Student: The target is an anti-sigma factor NepR domain-containing protein from Micrococcales: MSWTKTRSQIAHTKRRDPNADTTELTRQLKAERLEDYIERVVNAAPPLTSEQRDRIAALLRPAGAHE

The starting antibody Fv, numbered sequentially along its heavy (HC) and light (LC) chains, is: VH: EVQLVESGGGLVQPGGSLRLSCAASGFTISDYYMNWVRQAPGKGLEWVGDISSKASGSTTHYAESVKGRFTISRDDSKNSLYLQMNSLKTEDTAVYYCARERDEDSGGGDGGQYLDPWGQGTTVTVSS VL: DIVMTQTPLSLSVTPGQPASISCKSSQSNAADWLPLFLNWVLQKPGQSPQRLIYEASNRFSGVPDRFSGSGSGTDFTLKISRVEAEDVGVYYCMQLFGQTTFGQGTKLEIK

Backbone model:
Amino acid sequence: MSWTKTRSQIAHTKRRDPNADTTELTRQLKAERLEDYIERVVNAAPPLTSEQRDRIAALLRPAGAHE
Amino acid sequence: EVQLVESGGGLVQPGGSLRLSCAASGFTISDYYMNWVRQAPGKGLEWVGDISSKASGSTTHYAESVKGRFTISRDDSKNSLYLQMNSLKTEDTAVYYCARERDEDSGGGDGGQYLDPWGQGTTVTVSS
Amino acid sequence: DIVMTQTPLSLSVTPGQPASISCKSSQSNAADWLPLFLNWVLQKPGQSPQRLIYEASNRFSGVPDRFSGSGSGTDFTLKISRVEAEDVGVYYCMQLFGQTTFGQGTKLEIK
């Protein structure tokens, strides 16, 4: 689902109930926006090298989670 | 090209009723949230209410100042939006605009949630 | 209810000088994503409102580069780097988070 659909869901949920809990939709929106930005950067010329992509991927994994 | 044209404004006495129309062309009105916004003479913009898309259930929402007196409806076969105004007060005197609520997929690639297009407005005058 | 507070409500500017308009939302619990719903519109004299800025900082196509928007959380700013005669009108911030809400408007005049 595109991040703009998630944005609309947040807005419409709040329109129905101003006190609605939108925490999960907000988390989803944050992830989707990041994914969209990464896809555009990775696919733009010049493309990232394999080493650069590996370094970026490693940043997303907390060191403790690997252990 | 997308357009919205309001009509039905006029002079009406307090306590009277009036129905405004908003004709849409260049897009299917039931695919979008549609809004009514008004502007009293010399004053700012005030949201009146909206109706959700058909996919979202065609539900209506109203500003507290008009709740119970105004009714928003849509006729999909005529591609038109309506505002039924009952129990009119002098405070309802305004130019009334309809506006399409765009989200991610309305073309242009702007990506925002915003109002576009706006109609040119129709004037309602409530006075004795 | 959400209140959008604009300051100043009126602004007189010498042509060629900058102008700055503030918009603050009462809805602090939406601060992380409020910019995604924050718009600026301009209503020129005798006209219907027209789109200017979306997502707090993005100009719509055809809007001159002298207009810029910024802000985060609940605090937003519209700046005009060099005011021109055609910029006169009333500027509104608005947001579509929940029910659509407008600021009170800022009237820009040429001095």

Tutor: All structures and changes in binding here come from prediction, not measurement.

Student: What does the first trial, HC Gln113Leu/LC Leu96Ile, do?

Tutor: It is predicted to strengthen binding greatly and becomes the baseline. The starting design has no reliable pose for comparison. HC Leu113 now brushes target Arg7, Ser8 and Ala11, while LC Ile96 grazes target Ala11 and Arg15. Such light contacts don't explain so large a gain.

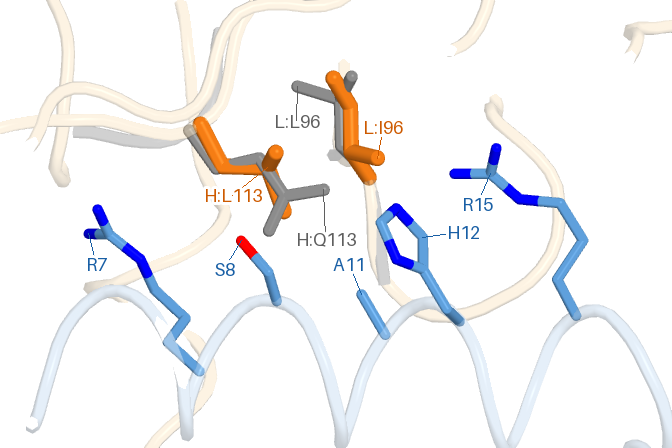
HC Gln113Leu/LC Leu96Ile near target Arg7, Ala11 and Arg15, with old side chains gray, new ones orange and target residues blue. These views use one predicted model apiece and draw its polar contacts as dashes; the text counts only contacts that most of the models share.

Student: What about HC Asp103Asn/Leu113Tyr?

Tutor: Predicted affinity decreases sharply, so the baseline stays. HC Asp103 forms a salt bridge with target Arg7 and a hydrogen bond to Ser8; neutral asparagine loses both and only grazes target Arg15. HC Tyr113 packs against target Arg7 and Ala11, and the pose shifts. Lost charge or added bulk could be responsible.

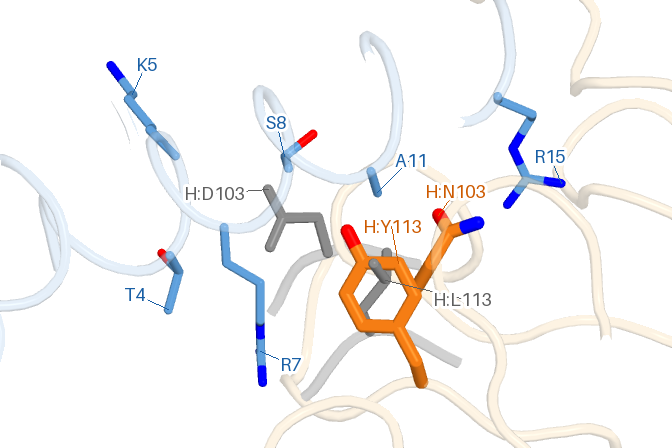
HC Asp103Asn/Leu113Tyr near target Arg7, Ser8, Ala11 and Arg15.

Student: And HC Gly112Gln/LC Gly98Trp?

Tutor: The pair is predicted to weaken binding greatly and is dropped. Both glycines hydrogen-bond through their backbones, HC Gly112 to target Arg7 and LC Gly98 to target Ala11 and Arg15. The variant cannot be placed reliably, perhaps because a larger side chain blocks this close approach to the helix.

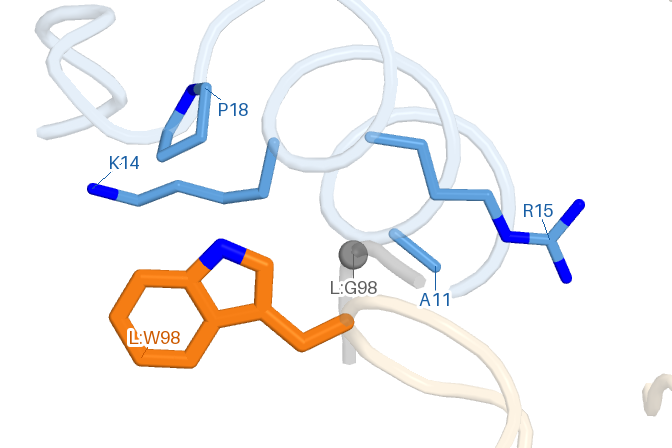
LC Gly98Trp beside target Ala11, Lys14 and Arg15.

Student: How does LC Ala30Asp fare?

Tutor: Predicted affinity is about the same, and the baseline stays. This CDR-L1 alanine has no lasting target contact, and aspartate only skims target Lys14, forming no salt bridge.

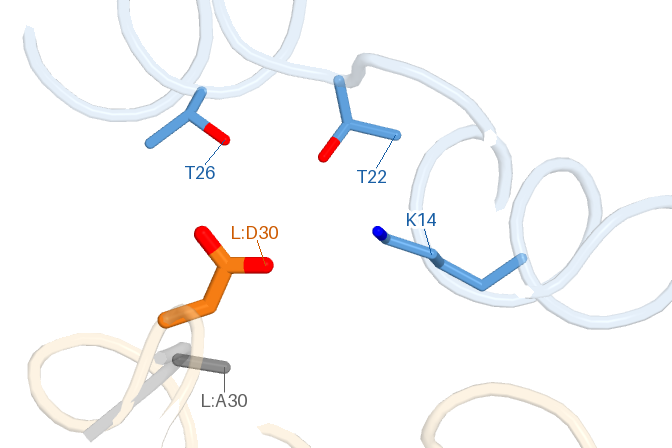
LC Ala30Asp near target Lys14, Thr22 and Thr26.

Student: What happens with HC Tyr33Asn?

Tutor: Predicted affinity decreases greatly, so tyrosine stays. This CDR-H1 residue both packs against target His12 and hydrogen-bonds to it. Asparagine is probably too short to do both, and no dependable pose emerges.

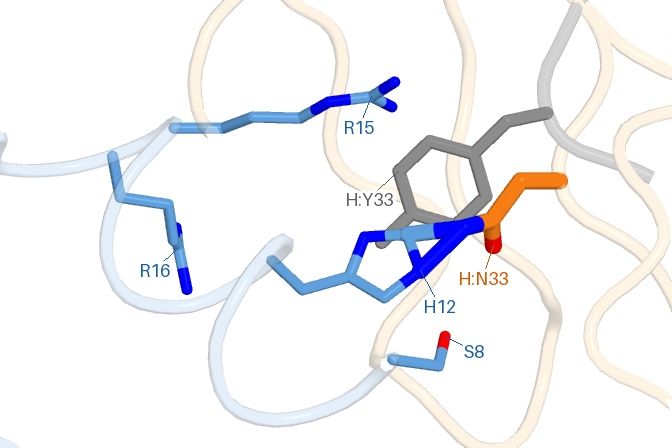
HC Tyr33Asn near target His12, Arg15 and Arg16.

Student: And HC Leu113Val/LC Ile96Thr?

Tutor: These mutations are predicted to weaken binding severely and are not kept. The old residues lightly touch the target helix running past Arg7, Ala11 and Arg15, while the variant's placement is uncertain. Valine's shorter reach or threonine's polarity might matter, but this trial cannot separate them.

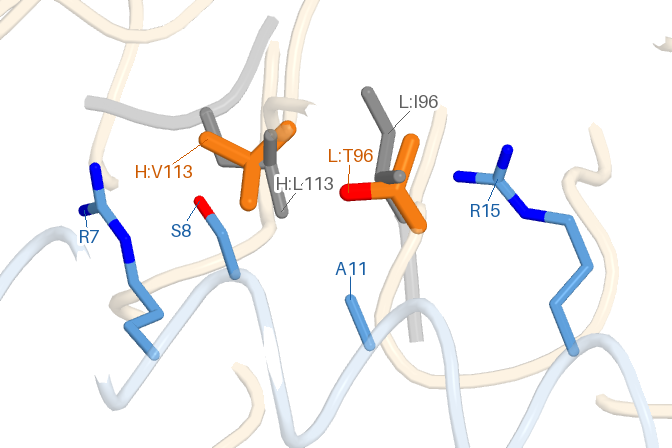
HC Leu113Val/LC Ile96Thr with target Arg7, Ser8, Ala11 and Arg15.

Student: What does LC Ala30Asp/Thr100Ile do?

Tutor: Predicted affinity increases, and both mutations enter the baseline. LC Asp30 again skims target Lys14. In CDR-L3, LC Ile100 packs against target Arg15, which threonine only grazes. Since LC Ala30Asp alone changes little, isoleucine probably supplies the gain, perhaps by covering the arginine's hydrocarbon stem.

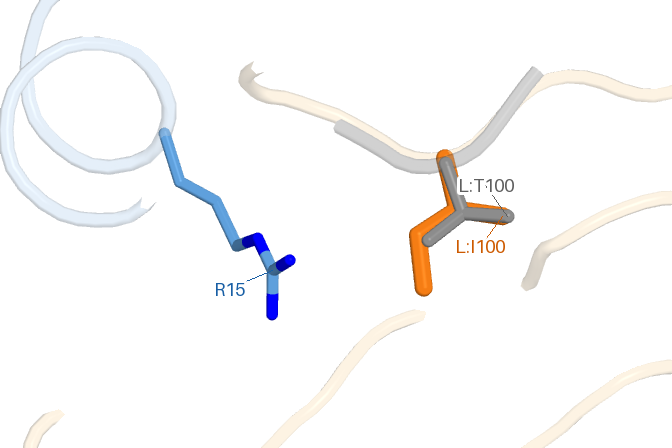
LC Thr100Ile beside target Arg15.

Student: How about LC Trp33Ile?

Tutor: It is predicted to strengthen binding and joins the baseline. The CDR-L1 tryptophan rests against target Thr26, Leu29 and Lys30. Isoleucine keeps the first two contacts, and neighboring LC Asp32 gains a salt bridge with target Lys30, possibly because the smaller side chain makes room. The gain comes despite LC Ile100 losing its packing against target Arg15.

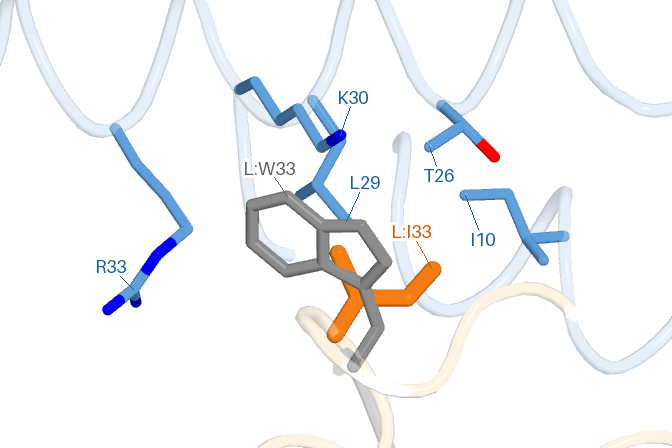
LC Trp33Ile near target Thr26, Leu29 and Lys30.

Student: And HC Glu101Gln/LC Leu36Tyr?

Tutor: Predicted binding hardly changes, so neither is kept. HC Glu101 has a hydrogen bond to target His12 and a salt bridge with Arg15; glutamine offers just a hydrogen bond to Arg15. LC Tyr36 preserves leucine's packing against target Trp3, Leu29 and Arg33. Hydrogen bonds are gained and lost elsewhere, which may balance out.

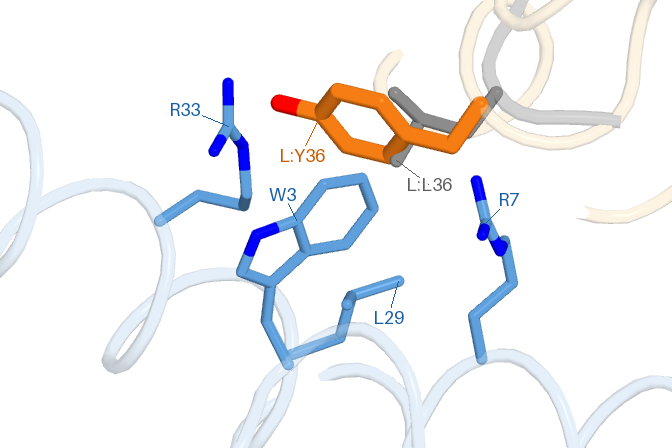
LC Leu36Tyr among target Trp3, Arg7, Leu29 and Arg33.

Student: What comes of HC Ser53Asn/LC Ile96Leu?

Tutor: Predicted affinity holds level, and the baseline stands. Neither residue at HC 53, in CDR-H2, steadily contacts the target, and both at LC 96 graze target Ala11 and Arg15. Restoring this leucine apparently costs little, suggesting that HC Gln113Leu matters more in the first trial.

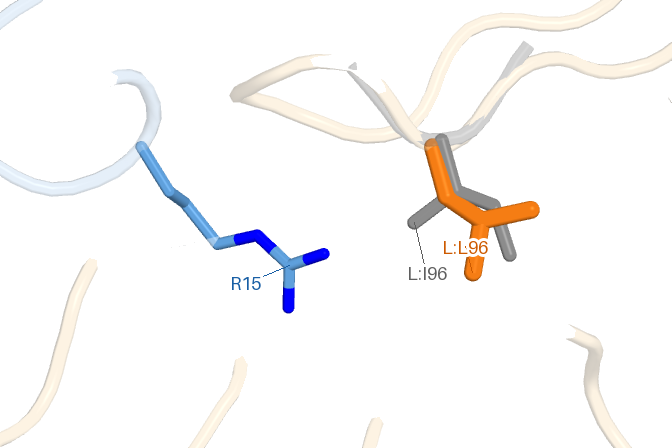
LC Ile96Leu near target Arg15.

Student: What about HC Gly108Ser?

Tutor: There is no appreciable change in predicted affinity, so glycine stays. This CDR-H3 position makes no persistent target contact with either residue.

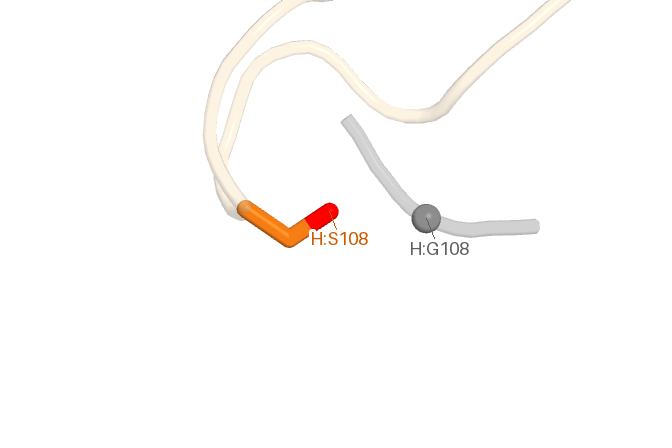
HC Gly108Ser, with the old binder laid onto the new pose and no target residue close enough to draw.

Student: And HC Asp105Trp?

Tutor: Binding is predicted to stay much the same, and the mutation is dropped. The CDR-H3 aspartate brushes target Met1, Thr4 and Lys5, and tryptophan brushes only Lys5. Its large ring seems to find nothing to settle against.

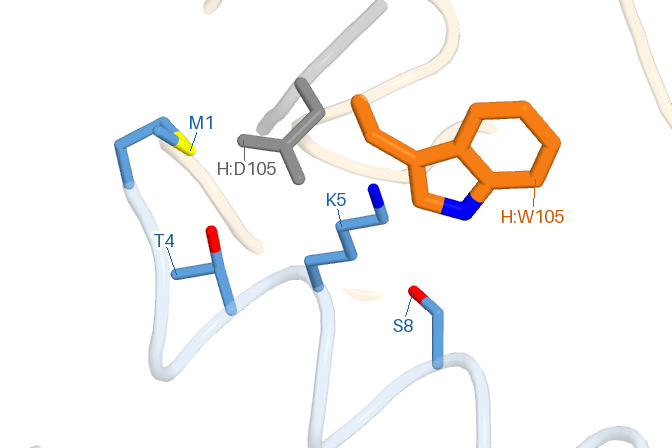
HC Asp105Trp near target Met1, Thr4 and Lys5.

Student: How does LC Ile33Pro/Phe37Ser fare?

Tutor: Predicted affinity decreases steeply, leaving the baseline in place. LC Phe37 packs against target Arg7, Ile10 and Ala11, all of which serine loses. Proline reduces isoleucine's packing to a light touch on target Leu29, and the bridge from LC Asp32 to target Lys30 disappears. Lost nonpolar contact is a likely cause, though either mutation could dominate.

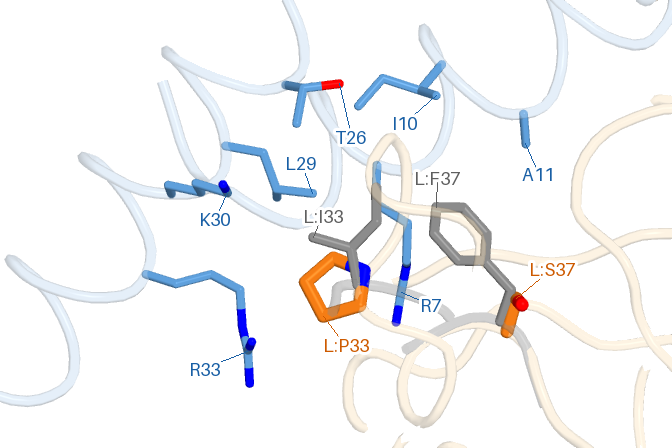
LC Ile33Pro/Phe37Ser with target Arg7, Ile10, Ala11, Leu29 and Lys30.

Student: What does LC Asp30Phe/Leu36Glu do?

Tutor: It is predicted to weaken binding greatly and is set aside. LC Phe30 packs against target Lys14, which aspartate only skims. LC Glu36 gains salt bridges with target Arg7 and Arg33 but loses leucine's packing against target Trp3, Leu29 and Arg33. Placing a charge in that partly nonpolar patch may cost more than the bridges repay, although phenylalanine could also contribute.

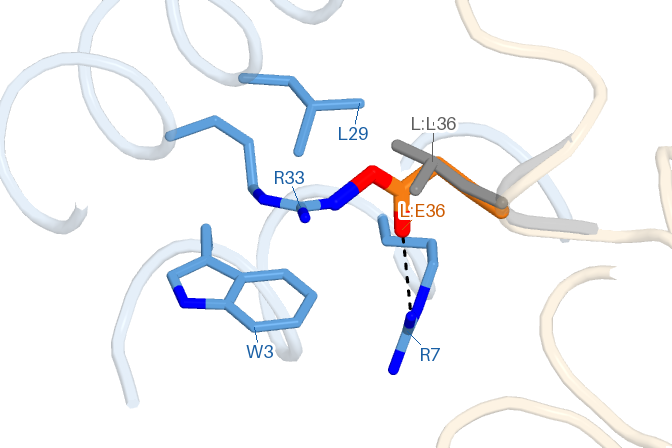
LC Leu36Glu among target Trp3, Arg7, Leu29 and Arg33.

Student: And HC Tyr33His?

Tutor: Predicted affinity is essentially unchanged, and tyrosine remains. Histidine keeps both the packing and the hydrogen bond with target His12. Set beside the asparagine result, this suggests the position needs a ring that can hydrogen-bond.

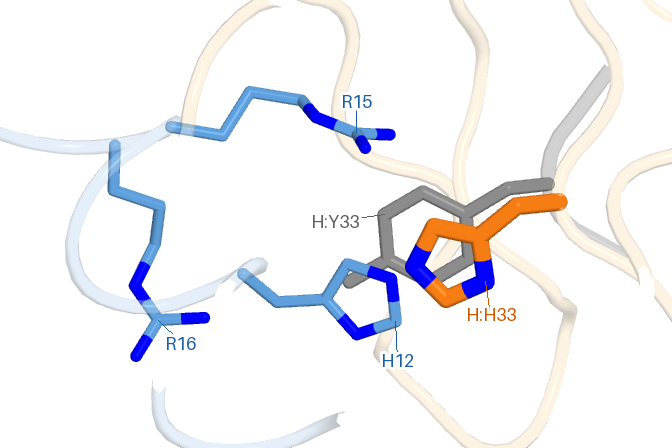
HC Tyr33His near target His12, Arg15 and Arg16.

Student: Which design ranks best overall?

Tutor: The one carrying HC Gln113Leu and LC Ala30Asp/Trp33Ile/Leu96Ile/Thr100Ile. Its predicted affinity is far above the start's, though its modelled interface is only moderately certain. Its sequence is: VH: EVQLVESGGGLVQPGGSLRLSCAASGFTISDYYMNWVRQAPGKGLEWVGDISSKASGSTTHYAESVKGRFTISRDDSKNSLYLQMNSLKTEDTAVYYCARERDEDSGGGDGGLYLDPWGQGTTVTVSS VL: DIVMTQTPLSLSVTPGQPASISCKSSQSNDADILPLFLNWVLQKPGQSPQRLIYEASNRFSGVPDRFSGSGSGTDFTLKISRVEAEDVGVYYCMQIFGQITFGQGTKLEIK

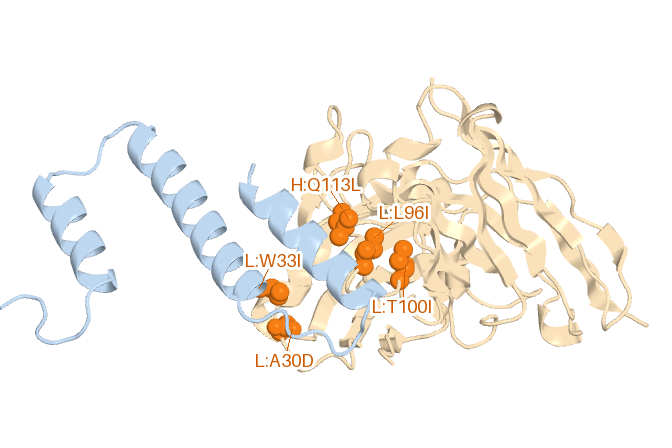
The final complex, with the target pale blue, the binder pale orange and side chains that differ from the start as orange spheres.

Student: So what does this target want from a binder?

Tutor: The predictions favor nonpolar packing against its helices, with acidic partners for its basic residues. The packing comes from leucine at HC 113, isoleucine rather than tryptophan at LC 33, leucine or perhaps tyrosine at LC 36, and phenylalanine at LC 37. Isoleucine at LC 100 probably helps, though its packing doesn't persist.

Among the acids, HC Asp50 and Glu101 pair with target Arg15, LC Glu55 with target Arg7, and LC Asp32 with target Lys30, while HC Asp103 hydrogen-bonds to target Ser8. Target His12 is best met by tyrosine or histidine at HC 33.

The predictions disfavor asparagine at HC 33. Less certainly, since these mutations come in pairs, they argue against enlarging HC Gly112 or LC Gly98, neutralizing HC Asp103, resizing HC Leu113, or replacing CDR-L1's packing residues with small or charged ones.